Researcher: The target is competence protein A from Avibacterium.

Target sequence: MINIKQKSYQKIQIGIWKSAQGYDCVCFDGQYQAHYLQLKSGLDSNKINQWVAQLFPDNNLKYLSFVTAIAPQNTWFKTLILPYPLKPNECEQQCRFLLSKELPIPLTEIWFDYASSVLKQGFKLDIFAIKKQIAKDYVSEYQTISIDVLDSAINSIIRAFEYLHQNELENDALLLYQDEQQSLAIQLHFQGMSFMQKIDTNLTALYQDFCQRYHLTPKKVYVLSQSQQFEDCPPDWVKINTDIPIIALGNALWKQLFYKNQFASL

Starting minibinder: MRRYFLENYIDMTLSELADEFEERIENGDDNFQELMEIVETALFRLDADDEEGREVLRRLKRYVDDDFVDAIYEQYHS

In silico complex, binder last:
Amino acid sequence: MINIKQKSYQKIQIGIWKSAQGYDCVCFDGQYQAHYLQLKSGLDSNKINQWVAQLFPDNNLKYLSFVTAIAPQNTWFKTLILPYPLKPNECEQQCRFLLSKELPIPLTEIWFDYASSVLKQGFKLDIFAIKKQIAKDYVSEYQTISIDVLDSAINSIIRAFEYLHQNELENDALLLYQDEQQSLAIQLHFQGMSFMQKIDTNLTALYQDFCQRYHLTPKKVYVLSQSQQFEDCPPDWVKINTDIPIIALGNALWKQLFYKNQFASL
Amino acid sequence: MRRYFLENYIDMTLSELADEFEERIENGDDNFQELMEIVETALFRLDADDEEGREVLRRLKRYVDDDFVDAIYEQYHS
């Protein structure tokens, strides 16, 4: 029997993501520096534990909390702007009402969550939903570990952009992200989120499609590519570079107290 | 996004989560990961301003270090 009241222990949050090259793990050490471990031969909990022991060489018990994400095509997202703050039970009832109204699936088959934020003049409620079975199938791909948090990959990408930029992103800035599997355009604005996902499309083409669809020209464009098919970007786009897989990085940043982003509701 | 829980915790109430945690501790369960996953699940879902949430918080703090519990609660509710 473990007497956990009398032990020194700490939570170690690990952002994890399954990519074409295996599993990407990201963890912040005791000085809040990000570290990356790639598992090319499948999940191996012994390698993860050894890696954590190297990053945290003390004798504390380590509770590992794993955060991963769902690809954007598998999530439903909606933002509500309300005149008054809601209590948590009222937020949940609003979510249930809207989901019942807009989705053709019984609520019993849906996992949903929300994030709320107080605005200067009002209250913002960001609602996320996924079919339960899709979420369960997704988590089952992580065989030998227990996933504790399942977030949206869009949220994780936004957090990673903010973290890597080290400054607040401008309102209505456009984020362009590319990896080996997809290209994403994401814009956060006062009344919600606009996004576009394309397979096999370069970021310049995606930008043009996004601007045409939404009838806008963003004042600021941030771009991050993690595809081996490198492309040059217009010089007025702000290029963000990193060797760390950003979806796993954004997963590791989920609700971290040393880091708070301007889009905490997402 | 909704925190994914072990399948047997998905439909449990706060009180049932606390019951499961206490039962495992009292039965000598030494799976630290699973014990802490139950604790985190409860801390993510509870509201310290509700009477039920305060009661579950007290029950968890009977066995888990107060500062750890408070830090996790703050992480999820700040």
């Amino acid at each position: 029997m473990i007497n956990i009241k009398q032990k020194s222990y700490q939570k170690i949050q690990i952002g994890i993501w399954k990519s074409a090259q295996g599993y990407d793990c990201v963890c912040f050490d005791g000085q809040y520096q990000a570290h990356y471990l790639q598992l090319k031969s499948g999940l191996d909990s012994n390698k993860i534990n050894q890696w954590v022991a190297q990053l945290f060489p003390d004798n504390n018990l380590k509770y590992l909390s794993f955060v991963t994400a769902i690809a954007p095509q598998n999530t439903w997202f909606k933002t509500l702007i309300l005149p008054y703050p809601l209590k948590p039970n009222e937020c949940e009832q609003q979510c249930r009402f809207l989901l019942s109204k807009e989705l053709p699936i019984p609520l019993t088959e849906i996992w949903f969550d929300y994030a709320s934020s107080v605005l200067k003049q009002g209250f913002k409620l960001d609602i996320f939903a996924i079919k339960k079975q899709i979420a369960k199938d997704y988590v089952s791909e992580y065989q030998t570990i227990s996933i504790d948090v399942l977030d949206s990959a869009i949220n994780s990408i936004i957090r990673a952009f903010e973290y890597l930029h080290q400054n607040e992103l401008e309102n209505d800035a456009l984020l362009l992200y590319q990896d080996e599997q997809q290209s994403l355009a994401i814009q956060l604005h006062f009344q919600g989120m606009s996004f576009m996902q394309k397979i096999d499309t370069n970021l310049t083409a995606l930008y043009q499609d996004f601007c045409q669809r939404y009838h806008l020209t963003p004042k600021k464009v941030y771009v991050l590519s993690q595809s081996q098919q490198f492309e040059d970007c217009p010089p007025d786009w702000v290029k963000i570079n990193t060797d760390i897989p950003i979806i796993a990085l954004g997963n590791a940043l989920w609700k971290q107290l040393f880091y708070k982003n301007q889009f905490a509701s997402l | 996004m909704r925190r994914y829980f072990l399948e047997n915790y998905i439909d449990m109430t706060l009180s049932e989560l606390a019951d499961e945690f206490e039962e495992r501790i009292e039965n000598g369960d030494d799976n630290f990961q699973e014990l802490m996953e139950i604790v985190e699940t409860a801390l993510f879902r509870l509201d310290a301003d509700d009477e039920e949430g305060r009661e579950v918080l007290r029950r968890l703090k009977r066995y888990v270090d107060d500062d750890f519990v408070d830090a996790i609660y703050e992480q999820y509710h700040s």

Modeller: All structures and outcomes discussed here are computed, not measured.

Researcher: What happens when binder Glu40, in helix 2, changes to Asp?

Modeller: The predicted effect is large and positive, and this variant becomes the current lead. Asp keeps the salt bridge to target Lys11, plus the hydrogen bond and packing with target Tyr63. Its shorter side chain no longer puts a negative charge near target Asp148, which may contribute. Binder Tyr76 also gains contact with target Lys255.

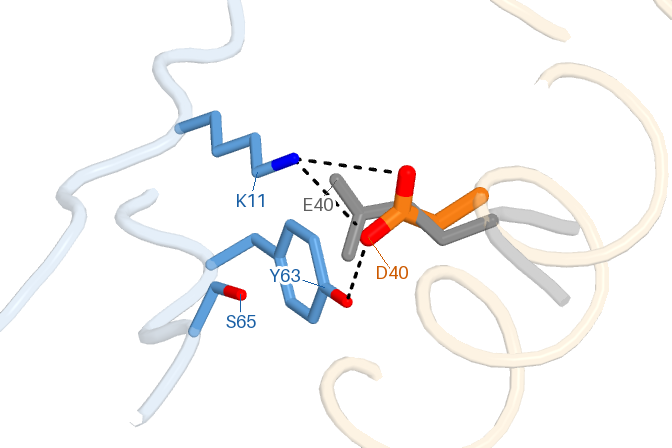
Glu40 to Asp, with the old side chain gray, the new one orange, and target Lys11, Tyr63 and Ser65 blue. Only one of the repeated predictions is pictured each time, with dashes for its possible hydrogen bonds; the text goes by what most predictions agree on, which may be fewer bonds.

Researcher: What about Phe5 to Asn in the binder's opening loop, with Glu74 to Met in helix 4?

Modeller: The pair is predicted to be tolerated, without benefit, so the current lead stays. Phe5 has no consistent partner, and Asn only grazes target Ser146, Ile147 and Asp148. Met74 lies more loosely against target Leu257 than Glu does. Neither new side chain engages much of the target.

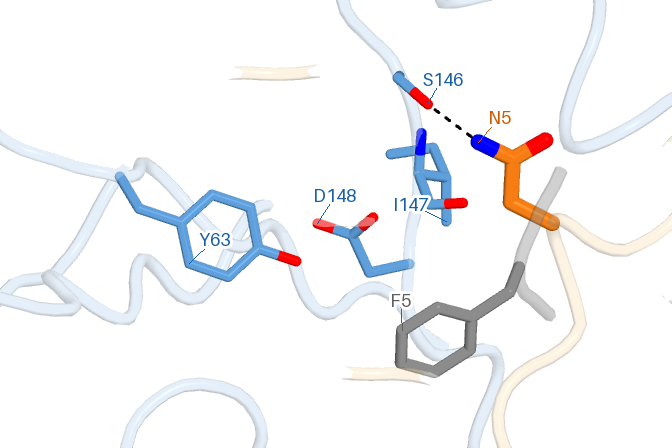
Phe5 to Asn, near target Ser146, Ile147 and Asp148.

Researcher: And Tyr4 to Phe in that loop, with Phe68 to Tyr in helix 4?

Modeller: The modelled interaction is about as strong, and neither change is kept. Phe4 still meets target Trp111, but trades target Val139 and a backbone hydrogen bond with Asp148 for packing against Phe112 and Asp113. Tyr68 retains target Tyr9, Gln10 and Lys11 while losing Tyr63. Keeping both rings may preserve enough packing.

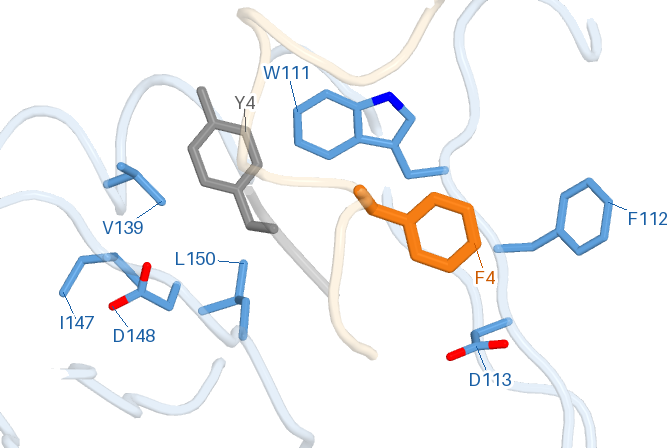
Tyr4 to Phe, with target Trp111, Phe112, Asp113, Val139 and Asp148.

Researcher: How does Gln33 to Leu, in the binder's helix 2, fare?

Modeller: It is predicted to be damaging and is dropped. Both side chains rest against target Tyr63, but Gln also hydrogen-bonds to the backbone of target Leu64. Leucine's side chain has no polar group to do that, which probably explains the loss.

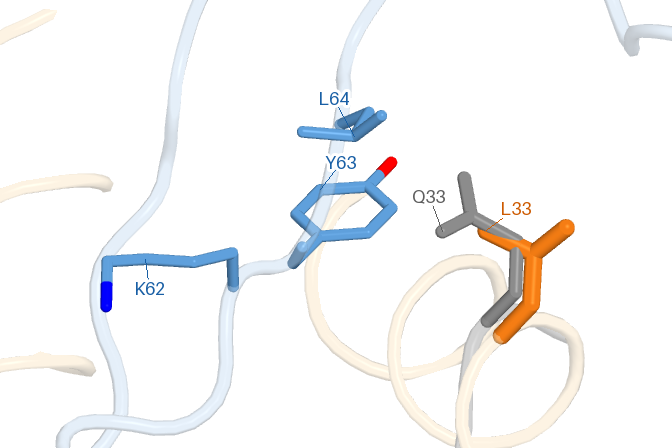
Gln33 to Leu, beside target Lys62, Tyr63 and Leu64.

Researcher: In the same helix, what do Met36 to Tyr and Asp40 to Gly do?

Modeller: Their predicted effect is strongly negative, so the current lead stands. The variant cannot be placed reliably on the target, leaving its contacts unknown. Met36 and Asp40 both lie against target Tyr63. A bulky ring might crowd that spot, while glycine cannot form the salt bridge to target Lys11 and tends to destabilize helices. Either change could be responsible.

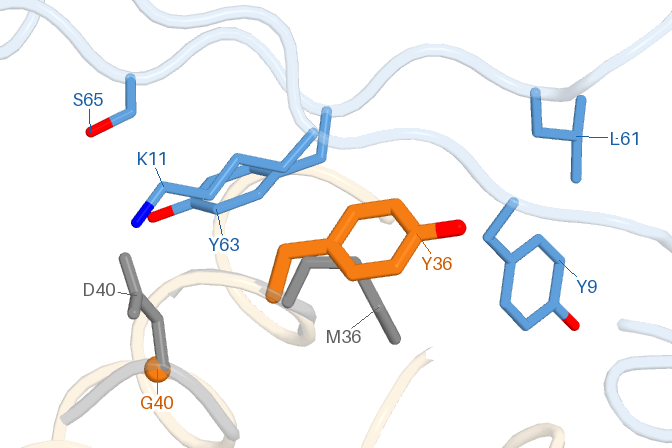
Met36 to Tyr and Asp40 to Gly, laid onto the earlier design's pose, with target Lys11 and Tyr63.

Researcher: What about Arg3 to Leu in the opening loop, with Glu37 to Arg in helix 2?

Modeller: The modelled interaction gets stronger, and both changes join Asp40 in the current lead. Arg3 only brushes the target, whereas Leu settles against its hydrophobic Leu150. Binder position 37 still contacts target Tyr63, but a like-charge encounter with target Asp148 becomes a salt bridge. Both make chemical sense, though this variant cannot separate their contributions.

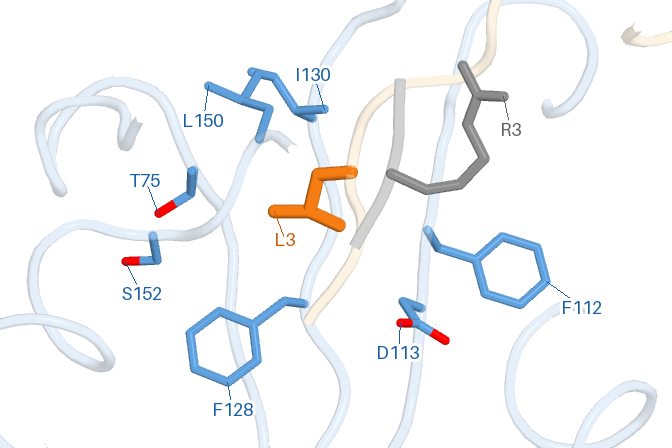
Arg3 to Leu, with the old binder laid onto the new pose, near target Asp113, Phe128 and Leu150.

Researcher: Suppose the binder has Tyr4 to Leu, plus Phe21 to Asp in helix 1?

Modeller: That is predicted to be severely damaging, and neither is retained. No dependable bound arrangement emerges. In the current lead, Tyr4 leans on target Trp111, while Phe21 has no lasting target contact. Losing the ring at position 4 could cost packing, and a charge at 21 could disturb the binder's own fold, but both are inferences.

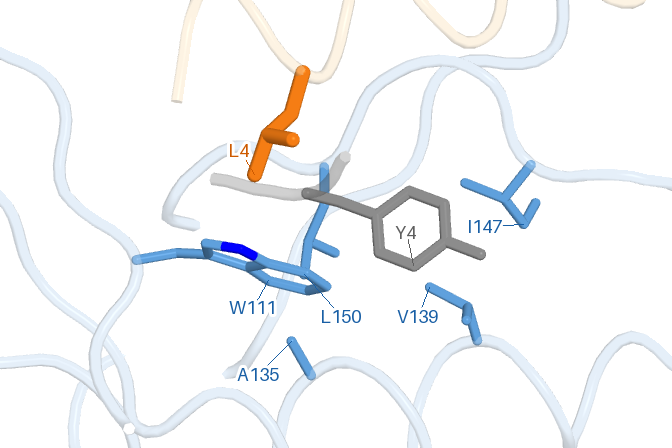
Tyr4 to Leu, laid onto the earlier design's pose, with target Trp111, Val139 and Leu150.

Researcher: How does binder Asp40 to Trp compare?

Modeller: The modelled interaction gets weaker, so Asp stays. Trp spreads across target Lys11, Tyr63, Leu64 and Ser65 but gives up the salt bridge to Lys11. Binder Phe32 also loses target Tyr9 and Leu61. The added packing, including some from the opening loop, apparently fails to compensate.

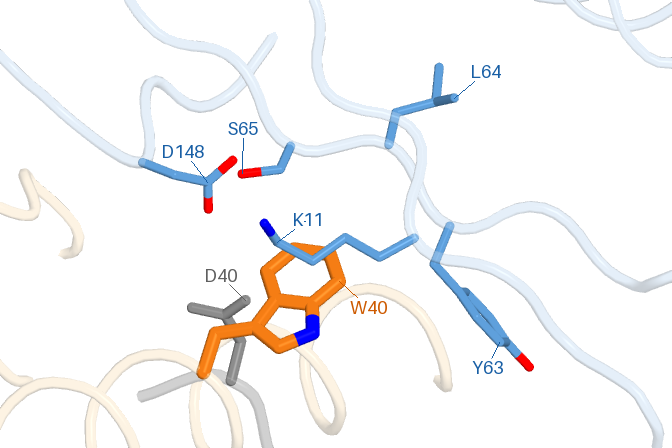
Asp40 to Trp, among target Lys11, Tyr63, Leu64 and Ser65.

Researcher: And Ile25 to Leu in helix 1, with Phe32 to Trp in helix 2?

Modeller: The predicted effect is neutral, leaving the current lead in place. Ile25 skims target Met1, while Leu rests on target Ile4. Trp32 meets the same target residues as Phe: Tyr9, Leu61, Lys62 and Tyr63. That patch seems to accept either ring, although binder Gln33 loses its hydrogen bond to target Leu64 in this variant.

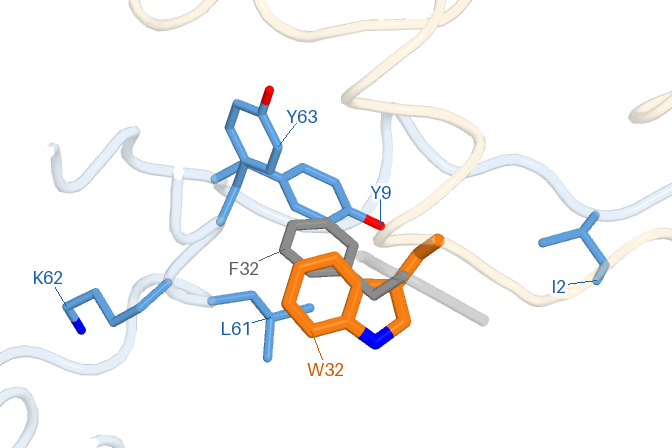
Phe32 to Trp, with target Tyr9, Leu61, Lys62 and Tyr63.

Researcher: What comes of Leu3 to Arg and Phe5 to Ile in the opening loop?

Modeller: Together they are predicted to be tolerated, with no gain, and are not carried forward. Arg3 exchanges packing on target Leu150 for a salt bridge to target Glu92. Ile5, unlike Phe, lies along target Ile147 through Leu150, so it may replace the hydrophobic contact that Leu3 supplies.

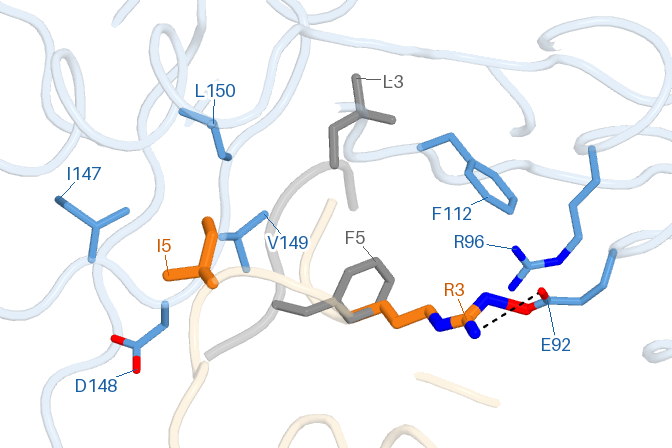
Leu3 to Arg and Phe5 to Ile, with the old binder laid onto the new pose, near target Glu92, Ile147 and Leu150.

Researcher: What does Phe44 to Tyr do in the binder's helix 2?

Modeller: Predicted binding is essentially unchanged, so Phe remains. It has no regular target partner, whereas Tyr hydrogen-bonds to target Asp113 and touches Trp254. Binder Arg2 also comes near the like-charged target Lys11, possibly offsetting those gains.

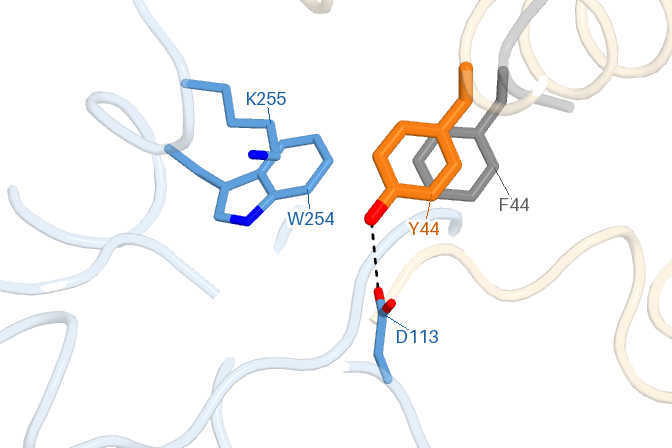
Phe44 to Tyr, with target Asp113, Trp254 and Lys255.

Researcher: What if binder Leu3 to Arg is paired with Asp40 to Glu?

Modeller: The modelled interaction gets much weaker, and both are discarded. Arg3 loses target Leu150 without finding a stable partner. Glu40 keeps the salt bridge to target Lys11 and adds a hydrogen bond to Tyr63, but binder Phe68 loses that tyrosine and binder Met1 loses target Asp113. The earlier single change at position 40 suggests that Glu contributes to the decline, though its own contacts here do not explain why.

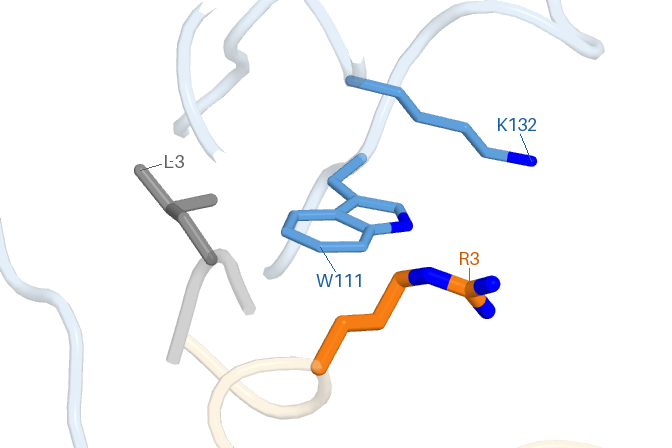
Leu3 to Arg, with the old binder laid onto the new pose, near target Trp111 and Lys132.

Researcher: How about Gln33 to Met with Arg37 to Thr, both in helix 2?

Modeller: The predicted effect is negative, so the current lead holds. Met33 contacts target Tyr63 and Leu64 but cannot reproduce Gln's hydrogen bonds to the backbone of Lys62 and Leu64. Short, uncharged Thr37 scarcely reaches target Tyr63 and Asp148, and the salt bridge disappears. Either polar loss could matter.

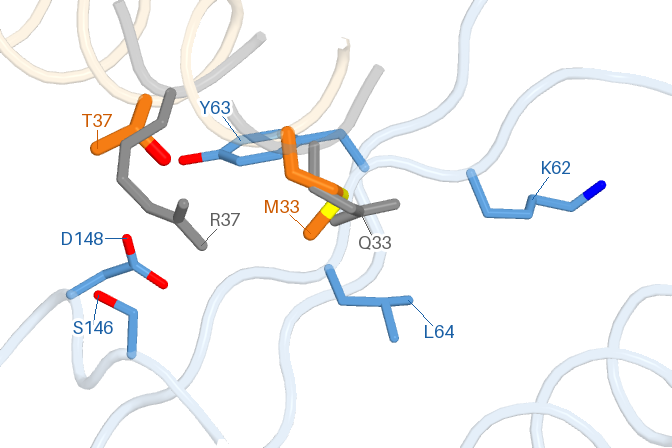
Gln33 to Met and Arg37 to Thr, with target Lys62, Tyr63, Leu64 and Asp148.

Researcher: And Asn31 to Asp, in the loop before the binder's helix 2?

Modeller: It makes no appreciable difference to predicted binding and is not adopted. Neither residue holds a contact with the target, so the added charge probably has little to act on.

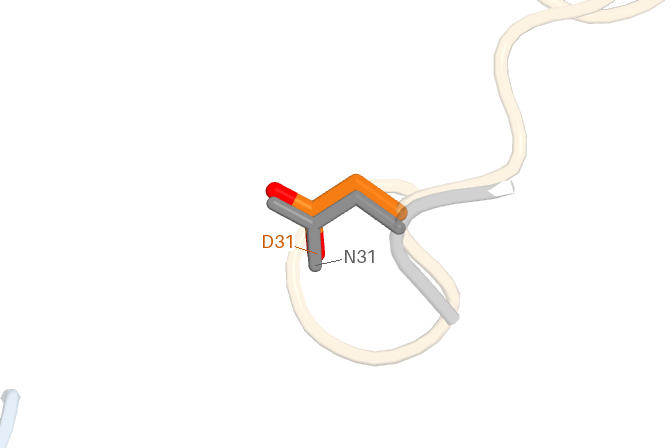
Asn31 to Asp, with no target residue close enough to be drawn.

Researcher: What about binder Phe5 to Leu?

Modeller: This change is predicted to be tolerated but no better, so Phe stays. Leu picks up target Trp111 where Phe has no settled contact, and binder Arg2 reaches target Trp254. The contacts do not explain why this brings no benefit.

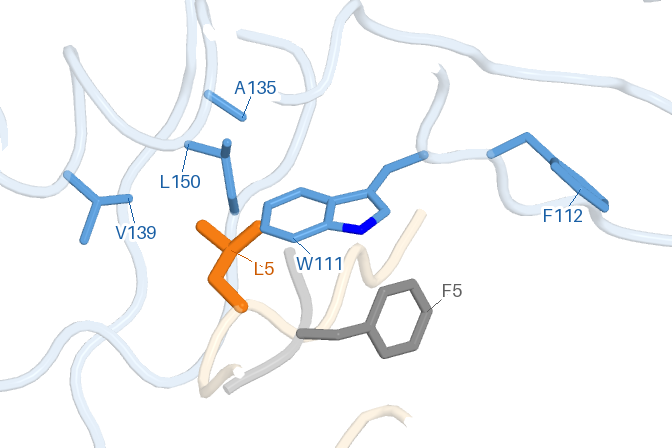
Phe5 to Leu, near target Trp111, Phe112 and Val139.

Researcher: Which design is best overall?

Modeller: The one carrying Arg3 to Leu, Glu37 to Arg and Glu40 to Asp. Its predicted binding is far better than the starting design's, and its interface is modelled with confidence.

Final sequence: MRLYFLENYIDMTLSELADEFEERIENGDDNFQELMRIVDTALFRLDADDEEGREVLRRLKRYVDDDFVDAIYEQYHS

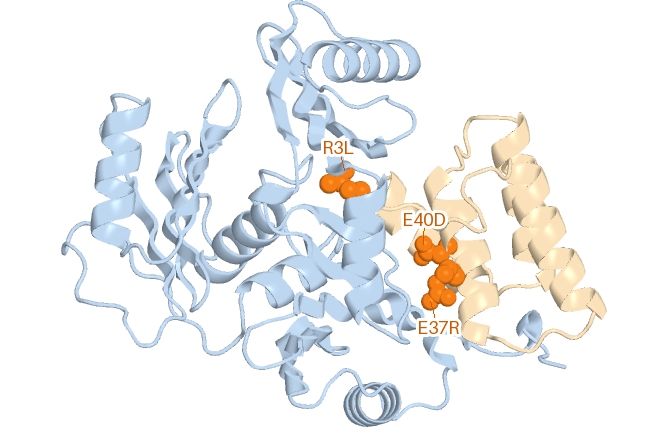
The whole final complex, with the target pale blue, the binder pale orange, and side chains that differ from the start as orange spheres.

Researcher: What does this target want from a binder?

Modeller: The predictions favor a helix that packs around target Tyr63 and matches the nearby charges. On the binder, that means an aromatic ring at 32, Gln at 33 to hydrogen-bond with the target backbone, and short, acidic Asp at 40 facing target Lys11. They also favor Arg37 opposite target Asp148 and hydrophobic Leu3 against target Leu150, though these improve the design as a pair.

Binder Met36 adds packing on target Tyr63, and binder Tyr4 on target Trp111. The binder's Phe68, Ile72, Gln75 and Tyr76 gather around target Lys11. No variant isolates their individual importance.

The predictions argue against Glu or Trp at 40 and Leu at 33. They also disfavor three pairs: Met33 with Thr37, Tyr36 with Gly40, and Leu4 with Asp21. Binder positions 5, 31 and 44 accept the changes tried, but extra contacts alone do not ensure stronger predicted binding.